# Side-chain swaps in a minibinder for a PBS lyase

The target was a PBS lyase from Burkholderiales, possibly a single domain of the protein.

Target sequence: MGGAMEYALDARQALLLAGLMDSHSGVVCAAVSGLGHRPHPDALETLVVLARHADSAMRRNVAVSLGCYQDPAAIGALIQLATDVDSDVRDWATFGLGTLQNADTPGLREVLWRNLSDEDEDVRGEALVGLAARQDLRVIDHLLAQLGPECRVYQLDAAEQLASPLLLPALQALADGLQGSEREGYWFGCLQSAVEACSPALAPDSLG

The site was a largely helical surface, and the starting design was a 68-residue minibinder that met it with two helices and their connecting loop.

Starting sequence: REREREEFRKLILQIIKFFIKKLRYKKDEDNDDNKKMVEALLAVLEFLKEEDDDDEEADELLEEVREL

Backbone model:
Amino acid sequence: MGGAMEYALDARQALLLAGLMDSHSGVVCAAVSGLGHRPHPDALETLVVLARHADSAMRRNVAVSLGCYQDPAAIGALIQLATDVDSDVRDWATFGLGTLQNADTPGLREVLWRNLSDEDEDVRGEALVGLAARQDLRVIDHLLAQLGPECRVYQLDAAEQLASPLLLPALQALADGLQGSEREGYWFGCLQSAVEACSPALAPDSLG
Amino acid sequence: REREREEFRKLILQIIKFFIKKLRYKKDEDNDDNKKMVEALLAVLEFLKEEDDDDEEADELLEEVREL
């Protein structure tokens, strides 16, 4: 009787997961539910299998869901999906690996490093942010080359995450060159945050 | 038990913040997949509000997603 009650709760979660796999809202809710109090042993295994699905929209949805699991099997499937032929699949898989995963392994960094040269700008941006979040100083030269009035928010967030004083001259020069409406909005706010993060007052050794 | 639920809510909200940031990266791209993701985030946030309608952080994120 006790086992049947606990089994019924797992079945309810499985039915929710199955229903959520029908749509994008289902994918996000399934990912969030997978982080819930009752891990469902089949949910992660099913997602890993579906990572090889023929339909790229399914593989994209799977990549979104897998990003929410802190598990080596999820990381393995995401690494596979980060090399997918479809750029949307690679984009969301790289986001999952770089931003959603807490793990920091050589294999994970190698994939992110490789995706810095991806043909798709969003894949490159997610790889950059993921490496910056891990304090991978190799991206400083990439940031110095890419920072400018045409850069995306990816570069600004990566600069903020890295928080390196080496980026401050480029960030300040960028900020000084903006005028009028360019000094408003979300992008400019990200630039200000990056300048603040890279300023000497925030340097790790400012006390010592 | 209630501590575990509170920690779970904090984790979900953090994940939602990462998704909101991801969508802001793609703000200038108008496509069906981004719109579906916004709808998914709204659904999760509305679900979280139904469980705890005093959650100010969920309210703030809901407004932020609606502006995407």

Target Val64, Trp92, Phe95 and Leu100 formed a hydrophobic patch, bordered by acidic Asp91, Asp122, Glu126 and Asp157. However plausible, the structures and binding effects described here were all computed, never measured. Every swap was made in the binder, starting from the running best.

## 1. Tyr25Arg

Binder Tyr25, in the first helix, lay against target Val153 and Tyr154, with hydrogen bonds to Asp157 and, through backbone, Arg152. The mutant came out ahead in the prediction and became the running best. In a shifted pose, arginine kept the Val153, Tyr154 and Arg152 contacts, reached Val129 and formed salt bridges with Glu126 and Asp157. A long, positive side chain probably suited this acidic area.

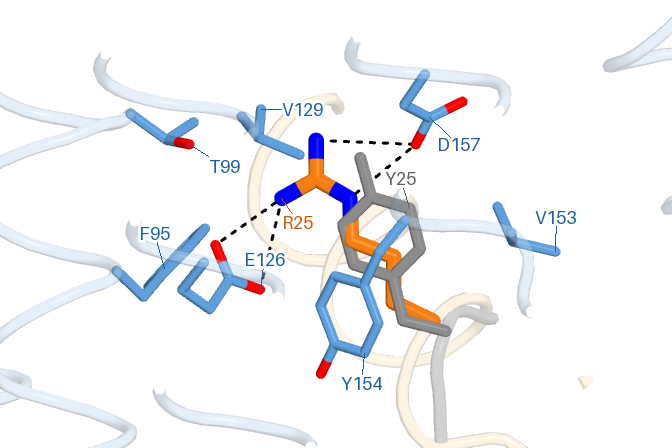
Tyr25Arg near target Glu126 and Asp157, with the old side chain gray, the new one orange and target residues blue. The close-ups each come from a single predicted structure, whose polar contacts are dashed; only those that persist from model to model count as bonds in the text.

## 2. Phe19Gln, Glu29Arg, Asn34Glu

Binder Phe19, in the first helix, nestled among target Val64, Cys68, Trp92, Phe95 and Leu100, while Glu29 and Asn34 had no lasting partners. This mutant was predicted to bind worse and was dropped. The binder moved, and Gln19 retained only target Phe95. The other new residues made no stable contact, so a polar amide in the hydrophobic patch was the likeliest cause.

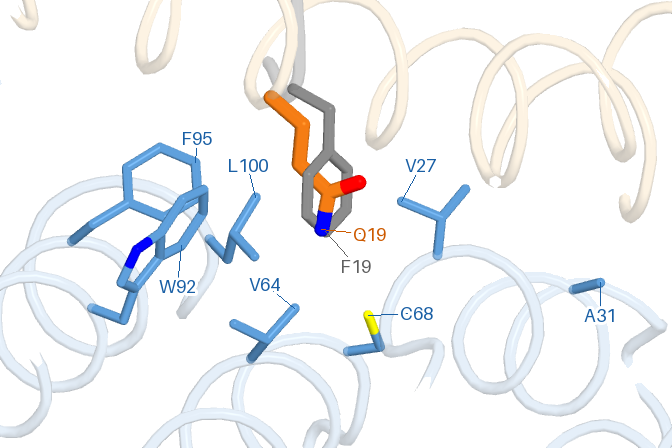
Phe19Gln amid target Val64, Cys68, Trp92 and Phe95.

## 3. Glu4Asp, Ile12Phe, Arg25Lys

Binder Glu4 grazed the target's N-terminus, Ile12 touched target Leu35, and Arg25 bridged target Glu126 and Asp157. Together the swaps were expected to reduce affinity and were discarded. Asp4 lost contact, Phe12 met target Val32 instead, and Lys25 kept Asp157 but lost Glu126 and Val129. Lysine's shorter reach may have mattered, although it was not tested alone.

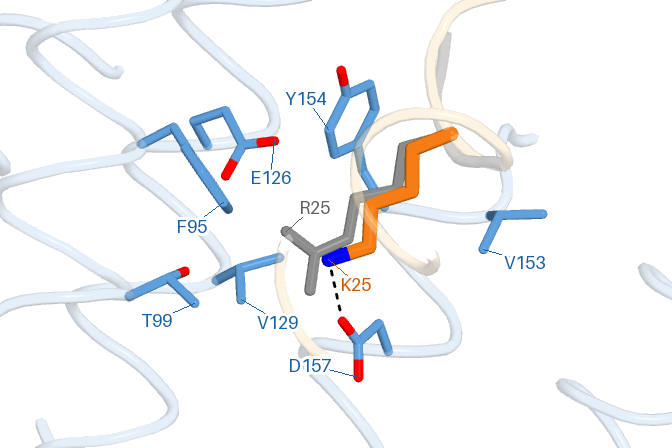
Arg25Lys beside target Glu126, Val129 and Asp157.

## 4. Phe18Met

Binder Phe18, in the first helix, rested on target Phe95, Thr99 and Leu100. The prediction came out about level, leaving the running best unchanged. Methionine kept Thr99 and Leu100 in a shifted pose, suggesting that the ring's contact with Phe95 was dispensable.

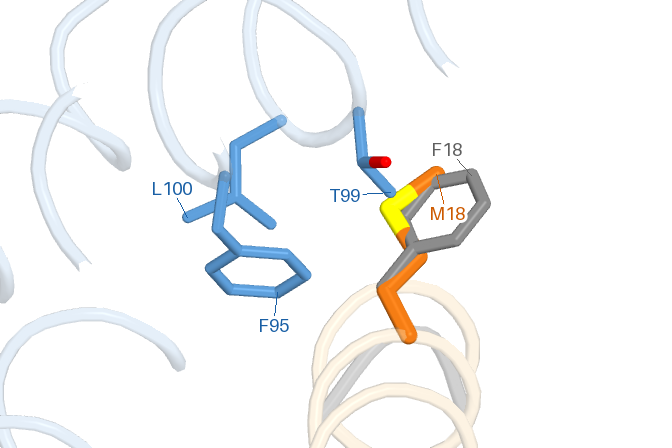
Phe18Met against target Phe95, Thr99 and Leu100.

## 5. Leu11Phe, Phe18Leu, Met37Leu

Binder Leu11 had no regular partner, Phe18 lay on the hydrophobic patch, and Met37, in the second helix, touched target Val27 and Trp92. Predicted binding scarcely changed, and the swaps were not kept. Phe11 brushed target Cys68, Leu18 held Thr99 and Leu100, and Leu37 held Trp92. These hydrophobic exchanges apparently preserved enough packing.

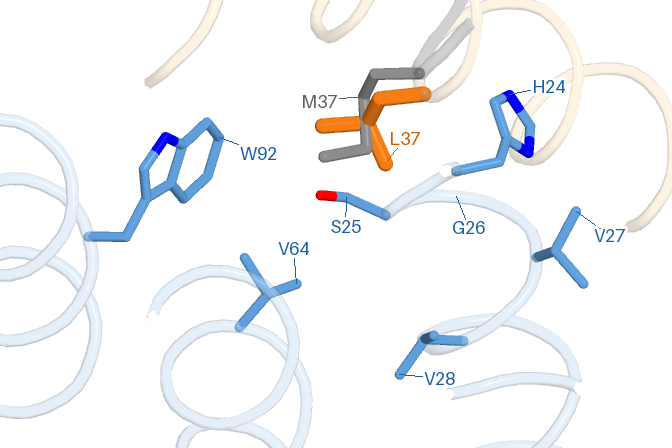
Met37Leu near target Val27 and Trp92.

## 6. Glu29Lys

Binder Glu29 sat in the loop without a persistent target contact. Reversing its charge was expected to leave affinity much the same, so the running best stood. Lysine found no partner either, which probably explained the indifference.

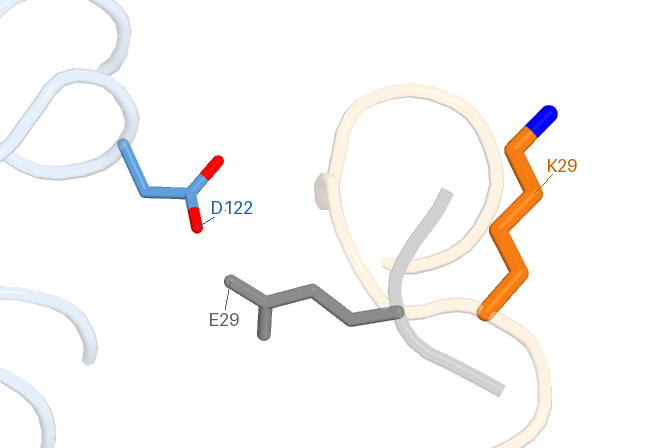
Glu29Lys with target Asp122.

## 7. Phe18Gly, Phe19Arg, Lys36Arg

Binder Phe18 and Phe19 covered the hydrophobic patch, and Lys36, in the second helix, hydrogen-bonded to target His24. The mutant came out behind in the prediction and was set aside. The binder shifted, with Gly18 only skimming the patch and Arg36 moving to target Ser23. Arg19 kept target Trp92 and bonded to the Met21 backbone, but left the rest of the patch. Lost hydrophobic packing was a plausible cause.

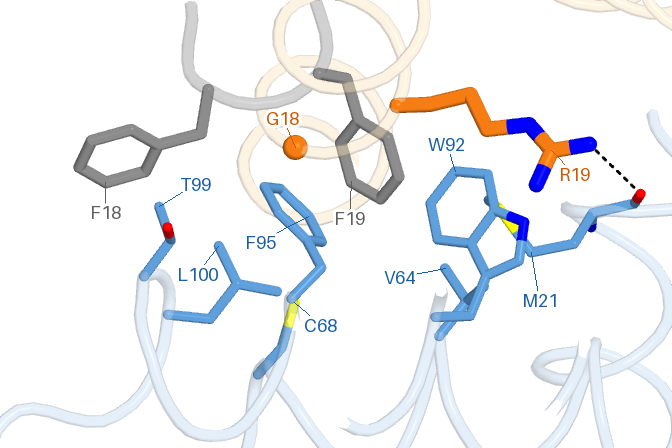
Phe19Arg and Phe18Gly near target Met21, Trp92, Phe95 and Leu100.

## 8. Phe8Asp, Phe19Arg, Glu51Gln

Binder Phe8, early in the first helix, touched target Met5 and His37, Phe19 filled the patch, and Glu51 had no partner. The mutant was predicted to bind worse and was not adopted. In an altered pose, Asp8 paired with target Arg38 and Gln51 remained free. Arg19 touched target Val64 and Trp92 but lost Cys68, Phe95 and Leu100, again suggesting that a polar side chain fitted poorly there.

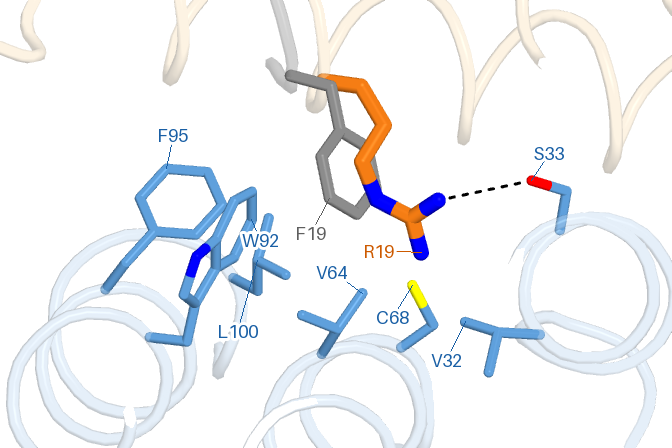
Phe19Arg among target Val64, Trp92 and Phe95.

## 9. Arg25Met, Asp33Gln, Met37Lys

Binder Arg25 paired with target Glu126 and Asp157, Asp33 in the second helix paired with target Arg60, and Met37 touched target Val27 and Trp92. These swaps were expected to reduce affinity and were abandoned. Neutral Met25 and Gln33 gave up those salt bridges, while Lys37 put a positive charge near target Arg60. Any of these changes could have contributed.

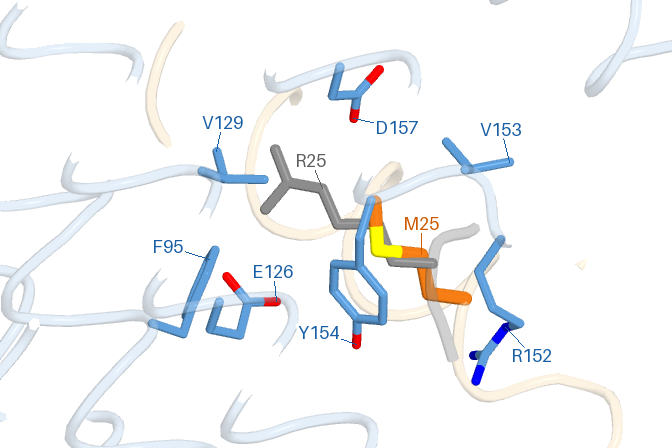
Arg25Met beside target Glu126, Val153, Tyr154 and Asp157.

## 10. Lys21His, Arg25His, Lys26Asn

Binder Lys21 grazed target Tyr186, Arg25 bridged target Glu126 and Asp157, and Lys26, in the loop, bridged target Asp91 and Asp122. The mutant came out far behind in the prediction and was discarded. It took a different pose, with hydrogen bonds from His21 to target Glu126, His25 to Asp157 and Asn26 to Arg152. These probably could not compensate for removing so much positive charge opposite an acidic surface.

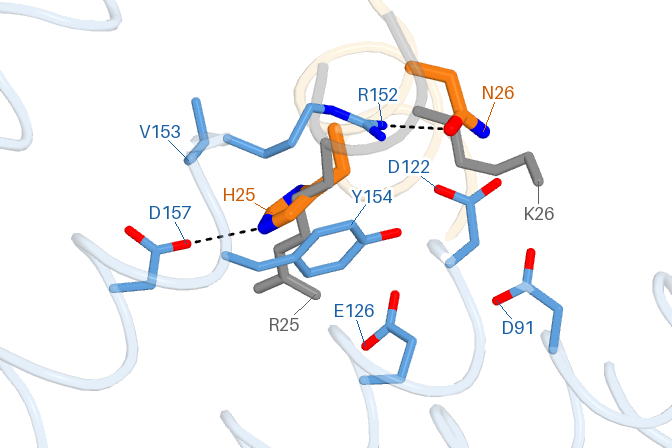
Arg25His and Lys26Asn near target Asp91, Asp122, Glu126 and Asp157.

## 11. Phe8Glu, Asp33Phe, Met37Leu

Binder Phe8 touched target Met5 and His37, Asp33 paired with target Arg60, and Met37 lay against target Val27 and Trp92. The combination was expected to enhance affinity and became the running best. Phe33 traded the salt bridge for packing against target Val27, Arg60, Val64 and Trp92. Leu37 kept methionine's partners, and Glu8 made only glancing contacts. Wider coverage of the hydrophobic patch by Phe33 was the likeliest explanation, though no mutant isolated it.

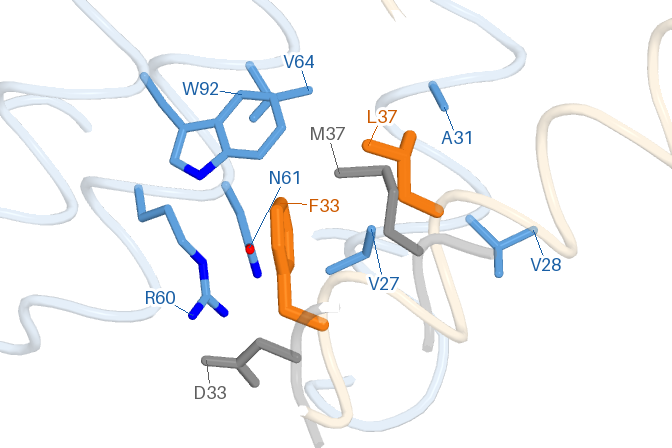
Asp33Phe and Met37Leu against target Val27, Arg60, Val64 and Trp92.

## 12. Glu29Arg, Val44Thr, Glu50Ala

Binder Val44, in the second helix, touched target Val32, while Glu29 and Glu50 lacked partners. The mutant was predicted to bind about as well and was not retained. Thr44 only brushed target Val32 and Ser33, and the other positions stayed free, so the valine contact seemed to matter little.

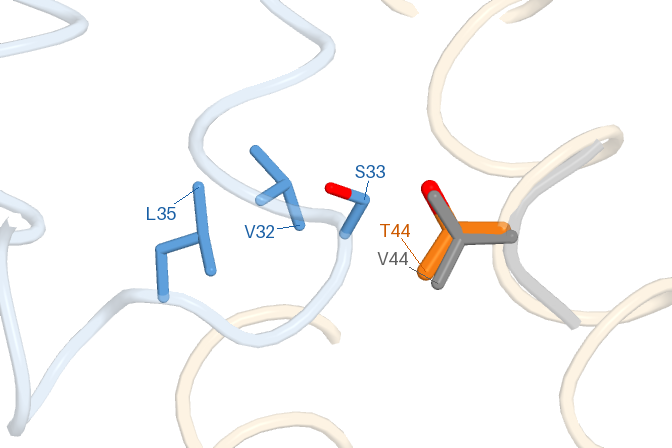
Val44Thr beside target Val32 and Ser33.

## 13. Phe18Gly

Binder Phe18 still rested on target Phe95, Thr99 and Leu100. Removing its side chain left the prediction roughly even, and the running best stayed. Glycine hardly reached those residues, so the ring apparently added little despite its contacts. In hindsight, this pointed toward Phe19Arg or Lys36Arg as the cost in mutant 7, although the background differed.

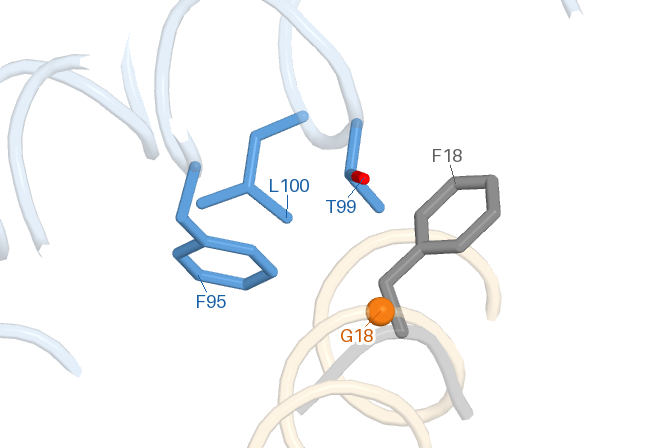
Phe18Gly opposite target Phe95, Thr99 and Leu100.

## 14. Leu23Tyr, Arg25Lys, Phe33His

Binder Leu23 skimmed target Trp92, Arg25 bridged target Glu126 and Asp157, and Phe33 covered target Val27, Arg60, Val64 and Trp92. This mutant was predicted to bind far worse and was dropped. Tyr23 found no partner, Lys25 again lost target Glu126 and Val129, and the more polar His33 kept only Arg60. Weakening both the charged and hydrophobic regions may have accounted for the large decline.

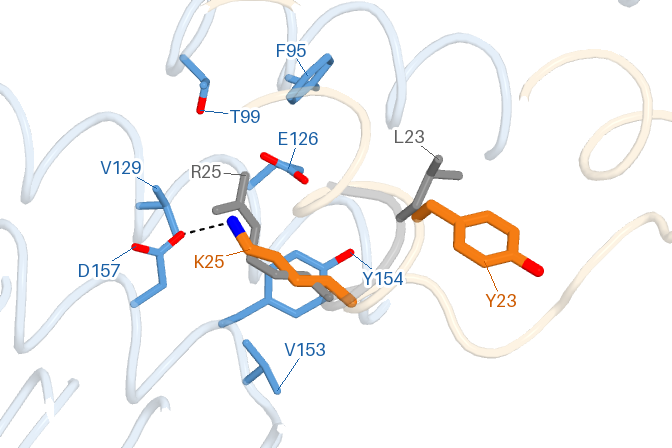
Arg25Lys and Leu23Tyr with target Phe95, Glu126 and Asp157.

## 15. Arg1Phe, Leu11Ala, Phe18Trp

Binder Arg1 was free, Leu11 now touched target Gly36, and Phe18 lay on target Phe95, Thr99 and Leu100. Expected affinity was essentially unchanged, and the swaps were not carried forward. Phe1 and Ala11 made no lasting contact. Trp18 had the same partners as phenylalanine, so its extra bulk seemed to offer nothing.

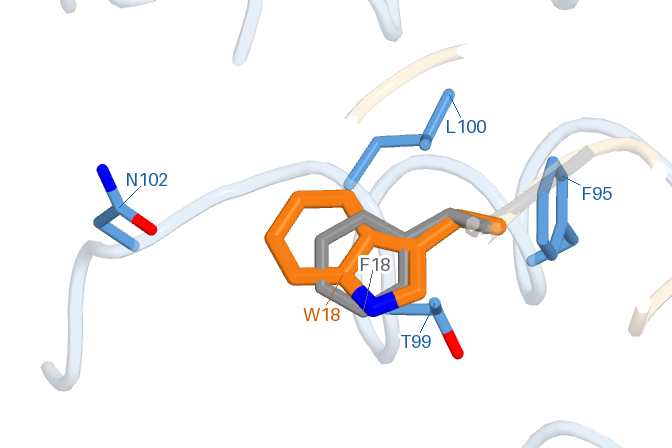
Phe18Trp over target Phe95, Thr99 and Leu100.

## 16. Arg24Gln, Phe33Glu, Lys36Arg

Binder Arg24 touched target Tyr186, Phe33 sat on the hydrophobic patch, and Lys36 met target His24. The mutant came out behind in the prediction and was not kept. Gln24 retained Tyr186, while Arg36 left His24 and grazed Ser25. Glu33 formed a salt bridge with target Arg60 but lost Val27, Val64 and Trp92, supporting the inference that packing mattered more here than charge pairing.

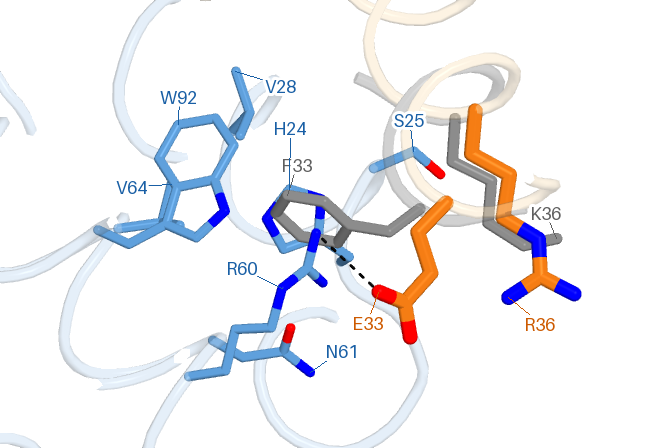
Phe33Glu and Lys36Arg near target His24, Arg60 and Trp92.

## The final design

Mutant 11 was the best overall, carrying Phe8Glu, Tyr25Arg, Asp33Phe and Met37Leu. It was predicted to bind far better than the starting design, with a confidently modelled interface.

Final sequence: REREREEERKLILQIIKFFIKKLRRKKDEDNDFNKKLVEALLAVLEFLKEEDDDDEEADELLEEVREL

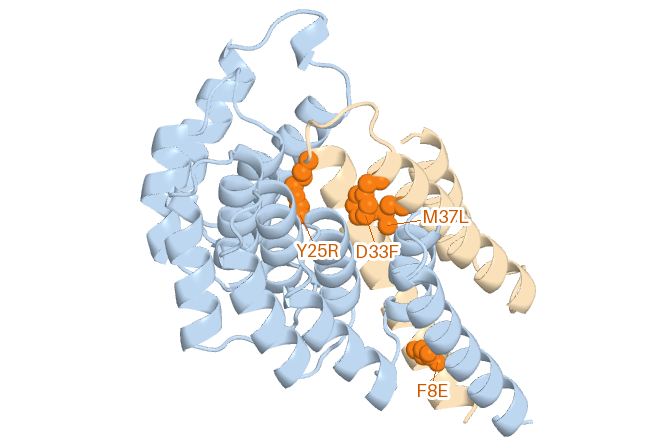
The final complex, with the target pale blue, the binder pale orange and side chains that differ from the start as orange spheres.

## What the predictions favored

On the hydrophobic patch around target Val64 and Trp92, the predictions favored phenylalanine at binder positions 19 and 33, with leucine or methionine at 37. Every mutant that introduced a polar or charged residue at these positions fell behind, though always alongside other swaps.

On the acidic side, they favored arginine at binder position 25, the only residue tried there that reached both target Glu126 and Asp157, and the only one whose benefit was isolated. Binder Lys22, never varied, paired with target Asp91 and Glu126, and Lys26 paired with Asp91 and Asp122.

Binder positions 11, 18, 29 and 44 appeared tolerant. The changes to avoid, by these predictions, were removing positive charge opposite the acidic residues and trading hydrophobic coverage of the Trp92 patch for polar contacts, even a salt bridge.